Student: The target is a DUF306 domain-containing protein from Cellulomonas: MLRLVGRWRVDVRTATPPPADDATSSEPPRTASLTFEGDGQVFGTGGVNRLRGTWSVDGDTLTFGPVASTLMAGPTAAMHQEAELLRLLHEPLELRAPDGSPVTVLEPLAAPAGPTDDGAAARVELVAATGERLTLTRED

The starting antibody Fv is: VH: QVQLVQSGAEVKKPGSSVKVSCKASGGTFSNHAIHWVRQAPGQGLEWIGRIIPFNGRTNYNQKFKGRATITADKSTSTAYMELSSLRSEDTAVYYCARKDTDAASILAYWGQGTLVTVSS VL: QIQLTQSPSSLSASVGDRVTITCSASSSVSYMYWYQQKPGKAPKAWIYYTNKLASGVPSRFSGSGSGTDYTLTISSLQPEDFATYYCQQQSGRHLTFGGGTKVEIK

Computed backbone of the complex, before any changes:
Amino acid sequence: MLRLVGRWRVDVRTATPPPADDATSSEPPRTASLTFEGDGQVFGTGGVNRLRGTWSVDGDTLTFGPVASTLMAGPTAAMHQEAELLRLLHEPLELRAPDGSPVTVLEPLAAPAGPTDDGAAARVELVAATGERLTLTRED
Amino acid sequence: QVQLVQSGAEVKKPGSSVKVSCKASGGTFSNHAIHWVRQAPGQGLEWIGRIIPFNGRTNYNQKFKGRATITADKSTSTAYMELSSLRSEDTAVYYCARKDTDAASILAYWGQGTLVTVSS
Amino acid sequence: QIQLTQSPSSLSASVGDRVTITCSASSSVSYMYWYQQKPGKAPKAWIYYTNKLASGVPSRFSGSGSGTDYTLTISSLQPEDFATYYCQQQSGRHLTFGGGTKVEIK
């Protein structure tokens, strides 16, 4: 079972490698993140821009509403990562455990199971129809 | 407030098709699954399938595979369910239904139902 | 695909009775959902997340269970509670309903 509410680091995993970055760029790649709120709001960063939208779950399927983004430019690799993130958020995504098994989302406002529990999944995969995925790692 | 309004009752002959509409209002449409459920007279509830209107992704009960087609039109906030090759046992009230926005897994909003009668 | 078996399929009871309806799943599920339906009307969401009452549902209703075995209980049956009750689960993308339990006046 998965408690999705909270803050997650997002790693974009696509079949298409990012374009070669300019060798003169000194900016490190930026980590993407998403924070899911119990009222159905979601916000975070794609690595360049701030993102805001809504989320909904139907069984093992996570769907985002239209995602608003600020309009900042950044390094080519970071902008590519963010564009791939936004593209994947545009389609329904299957919730999977790291071992590939399906997951059920807990009630958004349910209390944690107890003081020992890192058993709320520390990682979850969001899998597109293409097999491309976002790997979410809990940060809070 | 989310509201689902369905098209009116239909009388159909065996072998024909029916298309029921479900217009949503009072909230966002594109990212909430629309489910279709039917109920034959005196019988229980039977899930037909769902659609995610954002990109039209559908999933069906195997019983209706090949006969049911669920679609959505985001510009009019309307979902459709078409059932082909109708038989007398397809006589039922057809409902569209949707979950609440806060990720609850219960169908909180239901259309008023559409009676489809299949008779020779 | 998970099948839900409700028991009993119908029952007759008097106002004031305690009523218990069961729903058994063919394999383990995380949550059970319940609907109340009156003749000629769409189902109403009644109990969600196994034990939480939908808005407007009287406190005489309760839900419980885990794994494969779930119950809906009415502690003191009232005239407005005569209806058919359905359990429901979702596994992945597929919803399954129980066959219903009709609660009738004795």

Tutor: All structures and binding effects here are computed predictions; none is measured.

Student: Numbering each chain sequentially, what does VH F54L/VL R93G do?

Tutor: VH Phe54 rests against target His90, and VL Arg93 forms salt bridges with target Asp60 and Glu94. The pair is predicted to impair binding severely. No reliable pose emerges, and neither swap can be blamed alone.

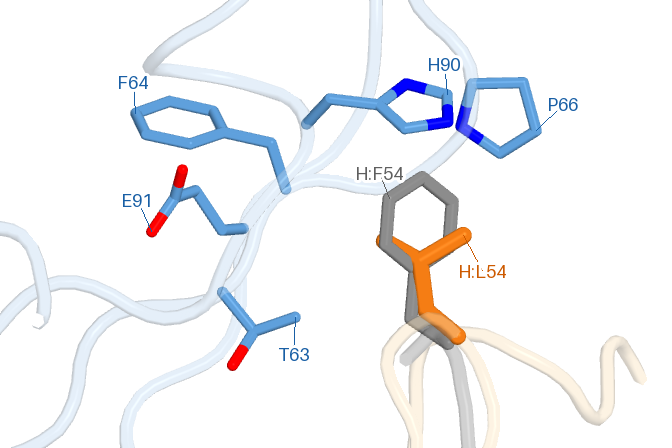
VH F54L, overlaid on the reference pose near target His90, with the old side chain gray, the new orange and target residues blue. These views use one predicted model apiece and draw its polar contacts as dashes; the text goes by what most predictions agree on, which may be fewer bonds.

Student: And VH R57D/VL R93Q?

Tutor: VH Arg57 only grazes target Glu91, Pro92 and Ala129, while VL Arg93 has those salt bridges. This is a large predicted loss, with no settled pose. Making the binder more negative beside acidic target residues may be responsible.

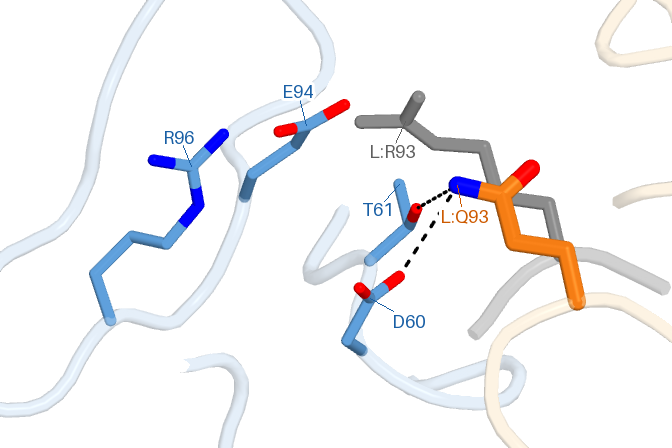
VL R93Q, with target Asp60, Glu94 and Arg96.

Student: What about VH R50N/VL Q90I?

Tutor: Both old residues hydrogen-bond to target Asp58; VH Arg50 also pairs with its charge and bonds to target Thr61. By the model, the mutant is far less likely to bind. Its placement is uncertain, but the carboxylate probably loses polar partners it needs.

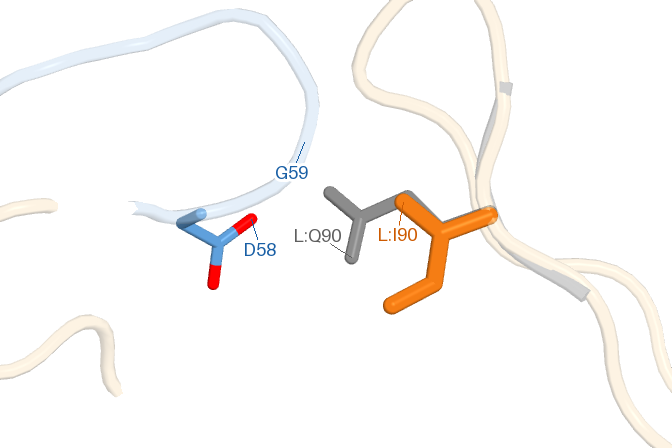
VL Q90I, overlaid on the reference pose beside target Asp58 and Gly59.

Student: How does VL Y31M/G92S fare?

Tutor: VL Tyr31 lies against target Met1, Thr104 and Leu106 and hydrogen-bonds to the target's Glu107 backbone. VL Gly92 shares a backbone hydrogen bond with target Asp60. The predicted loss is large, leaving no dependable pose. Methionine lacks tyrosine's ring and hydroxyl, though either swap could be the cause.

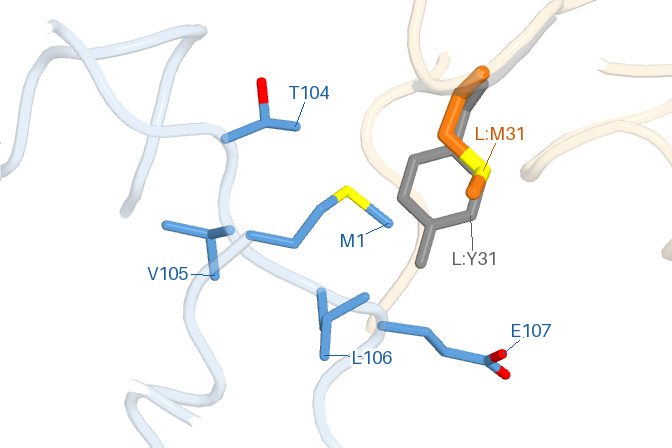
VL Y31M, superimposed on the reference pose near target Met1, Thr104, Leu106 and Glu107.

Student: And VL A54L/Q90E?

Tutor: VL Ala54 has no steady contact; VL Gln90 bonds to target Asp58 and touches target Gly59. These swaps are predicted to impair binding greatly. The model cannot place the mutant, but repulsion between the new glutamate and target Asp58 is plausible.

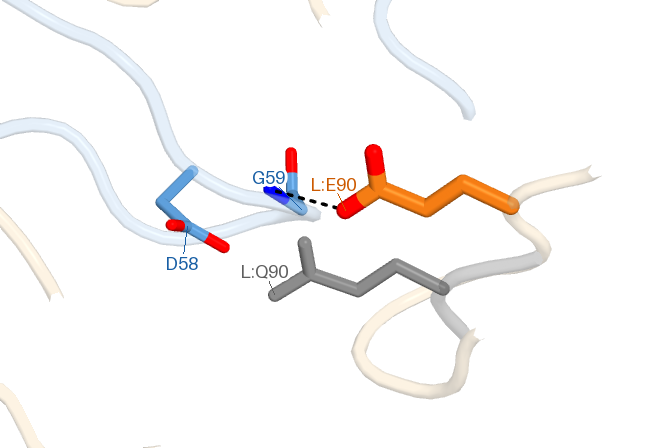
VL Q90E, with target Asp58 and Gly59.

Student: What happens with VH N31S/VL K52Y?

Tutor: VH Asn31 hydrogen-bonds to target Thr54 and touches target Phe64, while VL Lys52 forms a salt bridge with target Glu107. Binding becomes much less likely, by the model, and no clear pose remains. Serine may fall short of its partner, and tyrosine cannot supply the charge.

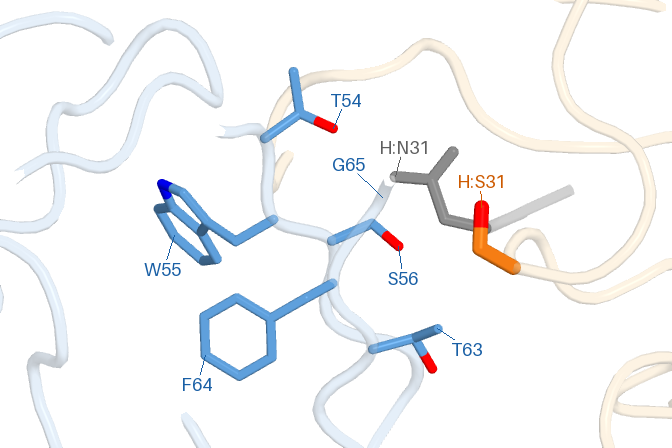
VH N31S, with target Thr54, Thr63 and Phe64.

Student: What does VL G92S do alone?

Tutor: This glycine makes the backbone bond to target Asp60. Replacing it brings a large predicted loss, without a trustworthy pose. Perhaps the loop needs glycine's flexibility or lacks room for a side chain. Since this swap suffices, the earlier pair tells us little about VL Y31M.

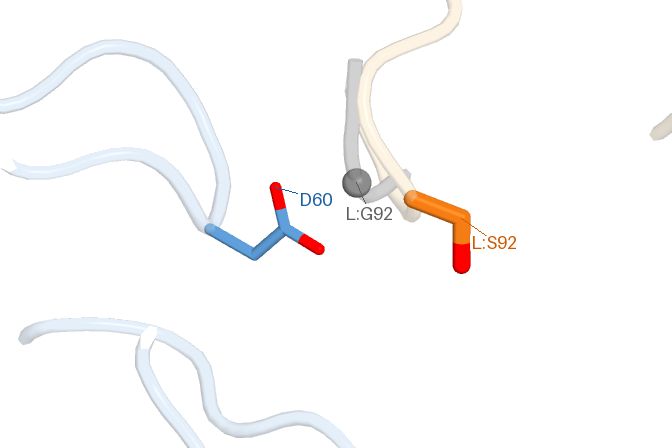
VL G92S, overlaid on the reference pose beside target Asp60.

Student: And VH A103G?

Tutor: VH Ala103 sits against target Trp55 and Pro108. The swap is predicted to improve binding, so this mutant replaces the start as the reference. Glycine only brushes target Pro108, so its contacts don't explain the gain; the loop may settle more easily without the methyl group.

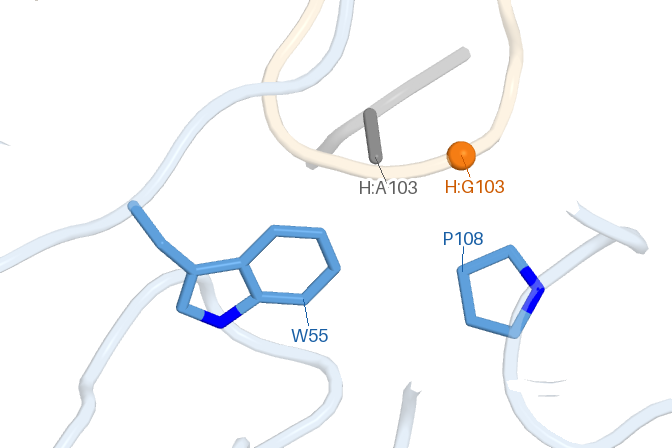
VH A103G, with target Trp55 and Pro108.

Student: From there, what about VH H32Q/VL R93T?

Tutor: In this reference, VH His32 hydrogen-bonds to target Ser56, and VL Arg93 still pairs with target Asp60 and Glu94. Predicted binding is about unchanged, so the reference stays. Glutamine keeps the bond and touches target Thr63, while threonine merely skims target Asp60. The pose shifts: VH Asn31 gains a bond to the target's His90 backbone, but VH Phe54 leaves that residue and VH Arg50 loses its bond to target Thr61. Gains and losses may cancel.

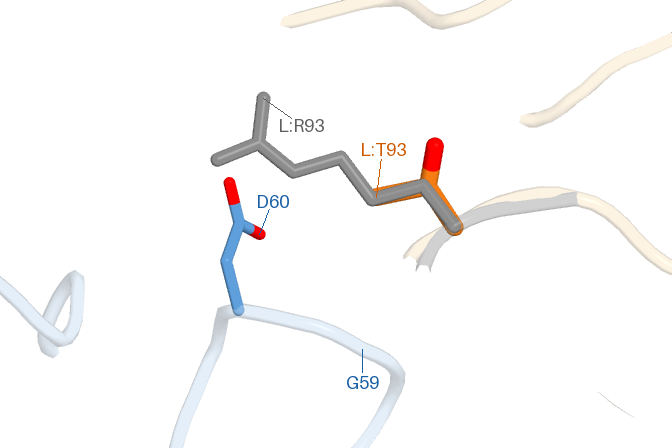
VL R93T near target Gly59 and Asp60, with the reference binder overlaid on the new pose.

Student: How about VH I52S/D102I?

Tutor: VH Ile52 contacts target Thr61 and Pro92; VH Asp102 touches target Gly38 and bonds to the target's Gly40 backbone. The model rates this mutant far less likely to bind and finds no convincing pose. Losing either the hydrophobic contact or the hydrogen bond could contribute.

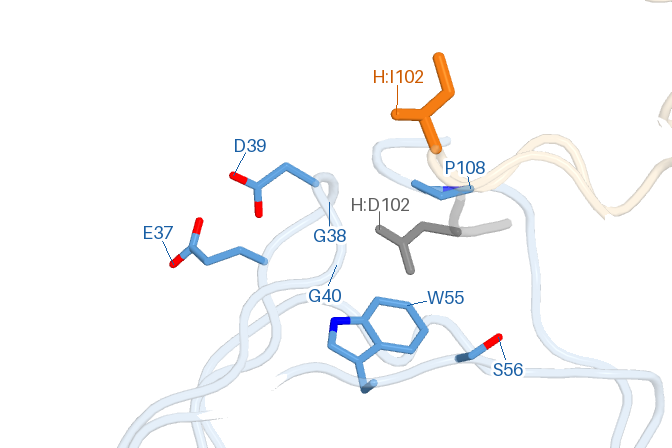
VH D102I, superimposed on the reference pose near target Gly38, Gly40 and Trp55.

Student: And VH N55I?

Tutor: VH Asn55 leans on target Pro92. The swap is predicted to impair binding sharply. Isoleucine touches the same proline, so the contacts leave this result unexplained.

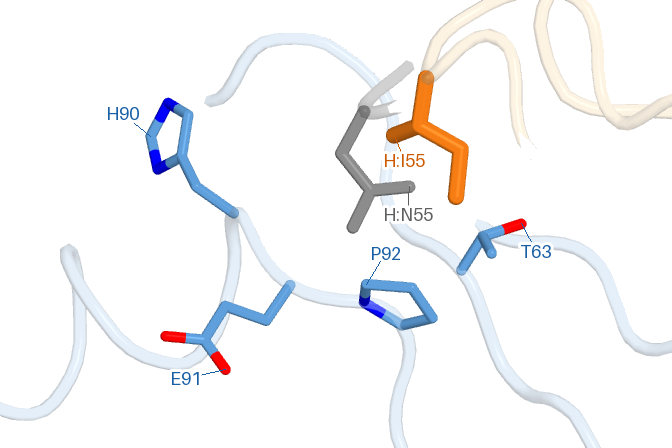
VH N55I, with target His90, Glu91 and Pro92.

Student: What comes of VH D102K/VL R93E?

Tutor: VH Asp102 meets target Gly38 and Gly40, and VL Arg93 has its salt bridges. Reversing both charges gives a plain predicted loss. In a shifted pose, lysine scarcely reaches target Asp39 and Gly40, and glutamate sits near target Asp60. Repulsion there and the lost backbone bond may both count.

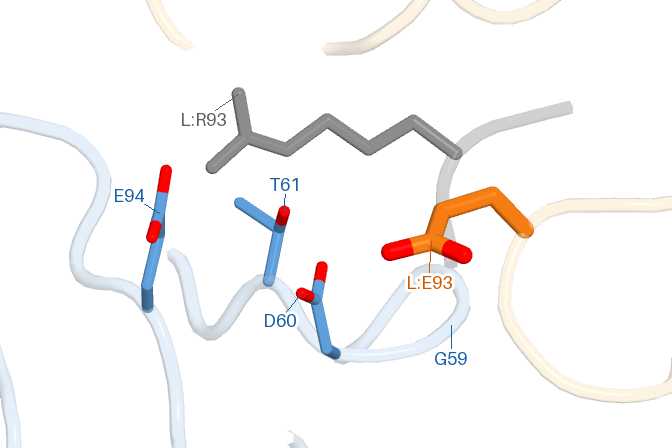
VL R93E, with target Asp60 and Glu94.

Student: And VH A33F/D102P?

Tutor: VH Ala33 touches target Asp58, and VH Asp102 has its bond to target Gly40. This mutant is more likely to bind, by the model, and becomes the reference. Phenylalanine covers target Asp58 and Thr61, proline fits against target Gly40, Trp55 and Ser56, and VH Arg50 gains a salt bridge to target Asp60. Fuller packing or a stiffer loop may help, but neither swap is isolated.

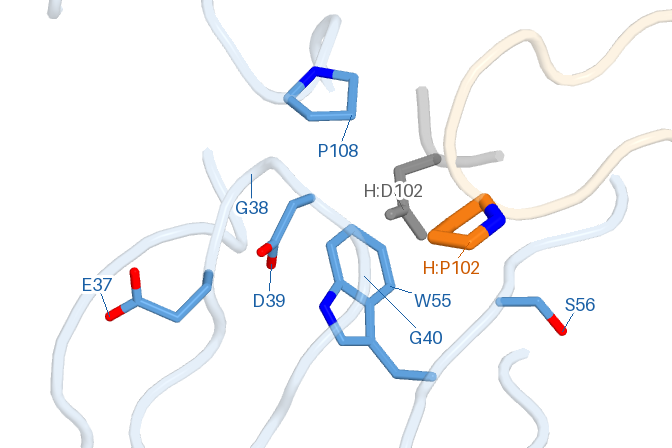
VH D102P, with target Gly40, Trp55 and Ser56.

Student: What does VH H32Q/VL R93T do on this reference?

Tutor: Here VH His32 has no steady contact, and VL Arg93 keeps its salt bridges but lies near the like-charged target Arg96. The result is a predicted gain, and both swaps are carried forward. Glutamine makes no lasting contact, and threonine just grazes target Asp60. Elsewhere, VH Asn31 bonds to the target's His90 backbone, VH Arg57 reaches target Glu94, and VH Pro102 meets target Thr54. The benefit may come from these adjustments or from relieved repulsion.

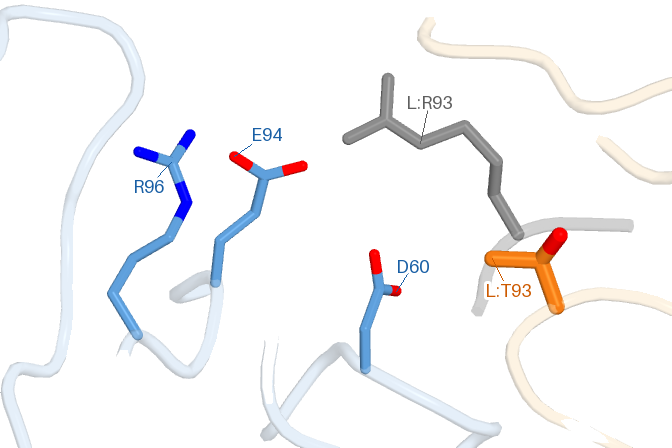
VL R93T, with target Asp60, Glu94 and Arg96.

Student: And VH N31T/P102Y?

Tutor: VH Asn31 has that backbone bond and touches target Thr63; VH Pro102 nestles against target Gly40 and Thr54. A large predicted loss follows, with no reliable pose. Threonine may miss the bond, or tyrosine may crowd the loop.

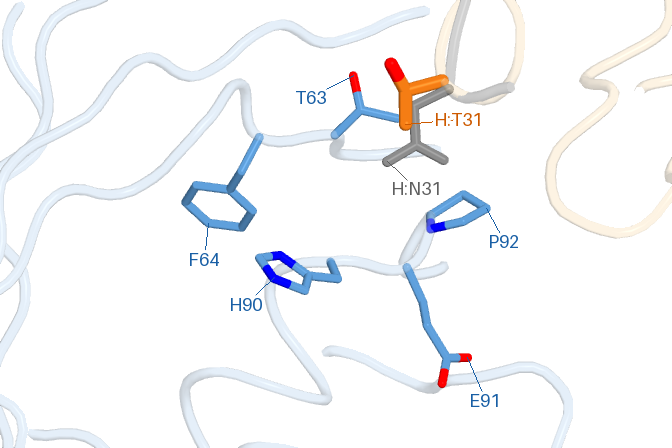
VH N31T, overlaid on the reference pose near target Thr63 and His90.

Student: Which design is best overall?

Tutor: The one carrying VH H32Q/A33F/D102P/A103G and VL R93T. By the model it is far more likely to bind than the start, though confidence in its interface is moderate: VH: QVQLVQSGAEVKKPGSSVKVSCKASGGTFSNQFIHWVRQAPGQGLEWIGRIIPFNGRTNYNQKFKGRATITADKSTSTAYMELSSLRSEDTAVYYCARKDTPGASILAYWGQGTLVTVSS VL: QIQLTQSPSSLSASVGDRVTITCSASSSVSYMYWYQQKPGKAPKAWIYYTNKLASGVPSRFSGSGSGTDYTLTISSLQPEDFATYYCQQQSGTHLTFGGGTKVEIK

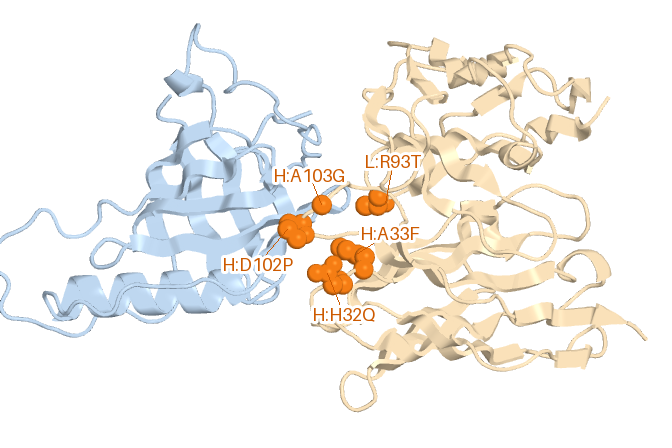
The final complex, with the target pale blue, the binder pale orange and side chains that differ from the start as orange spheres.

Student: So what does this target want from a binder?

Tutor: The predictions favor positive and polar partners around target Asp58: VH Arg50, VH Lys99, VH His35 and VL Gln90. On either side, hydrophobic VH Ile52 and VH Phe54 cover target Pro92, while aromatic VL Tyr31 and VL Tyr49 line the target's Leu106 to Leu109 stretch. VH Asn31 adds a hydrogen bond.

They also favor glycine at VH 103 and VL 92 and asparagine at VH 55, each supported by a single swap. VH Phe33 with VH Pro102 is favored as a pair, and VH Gln32 with VL Thr93 gives a predicted gain only once that pair is present. The paired losses, though harder to assign, argue against stripping target Asp58 of partners or adding acidic side chains near target Asp58, Asp60 and Glu94.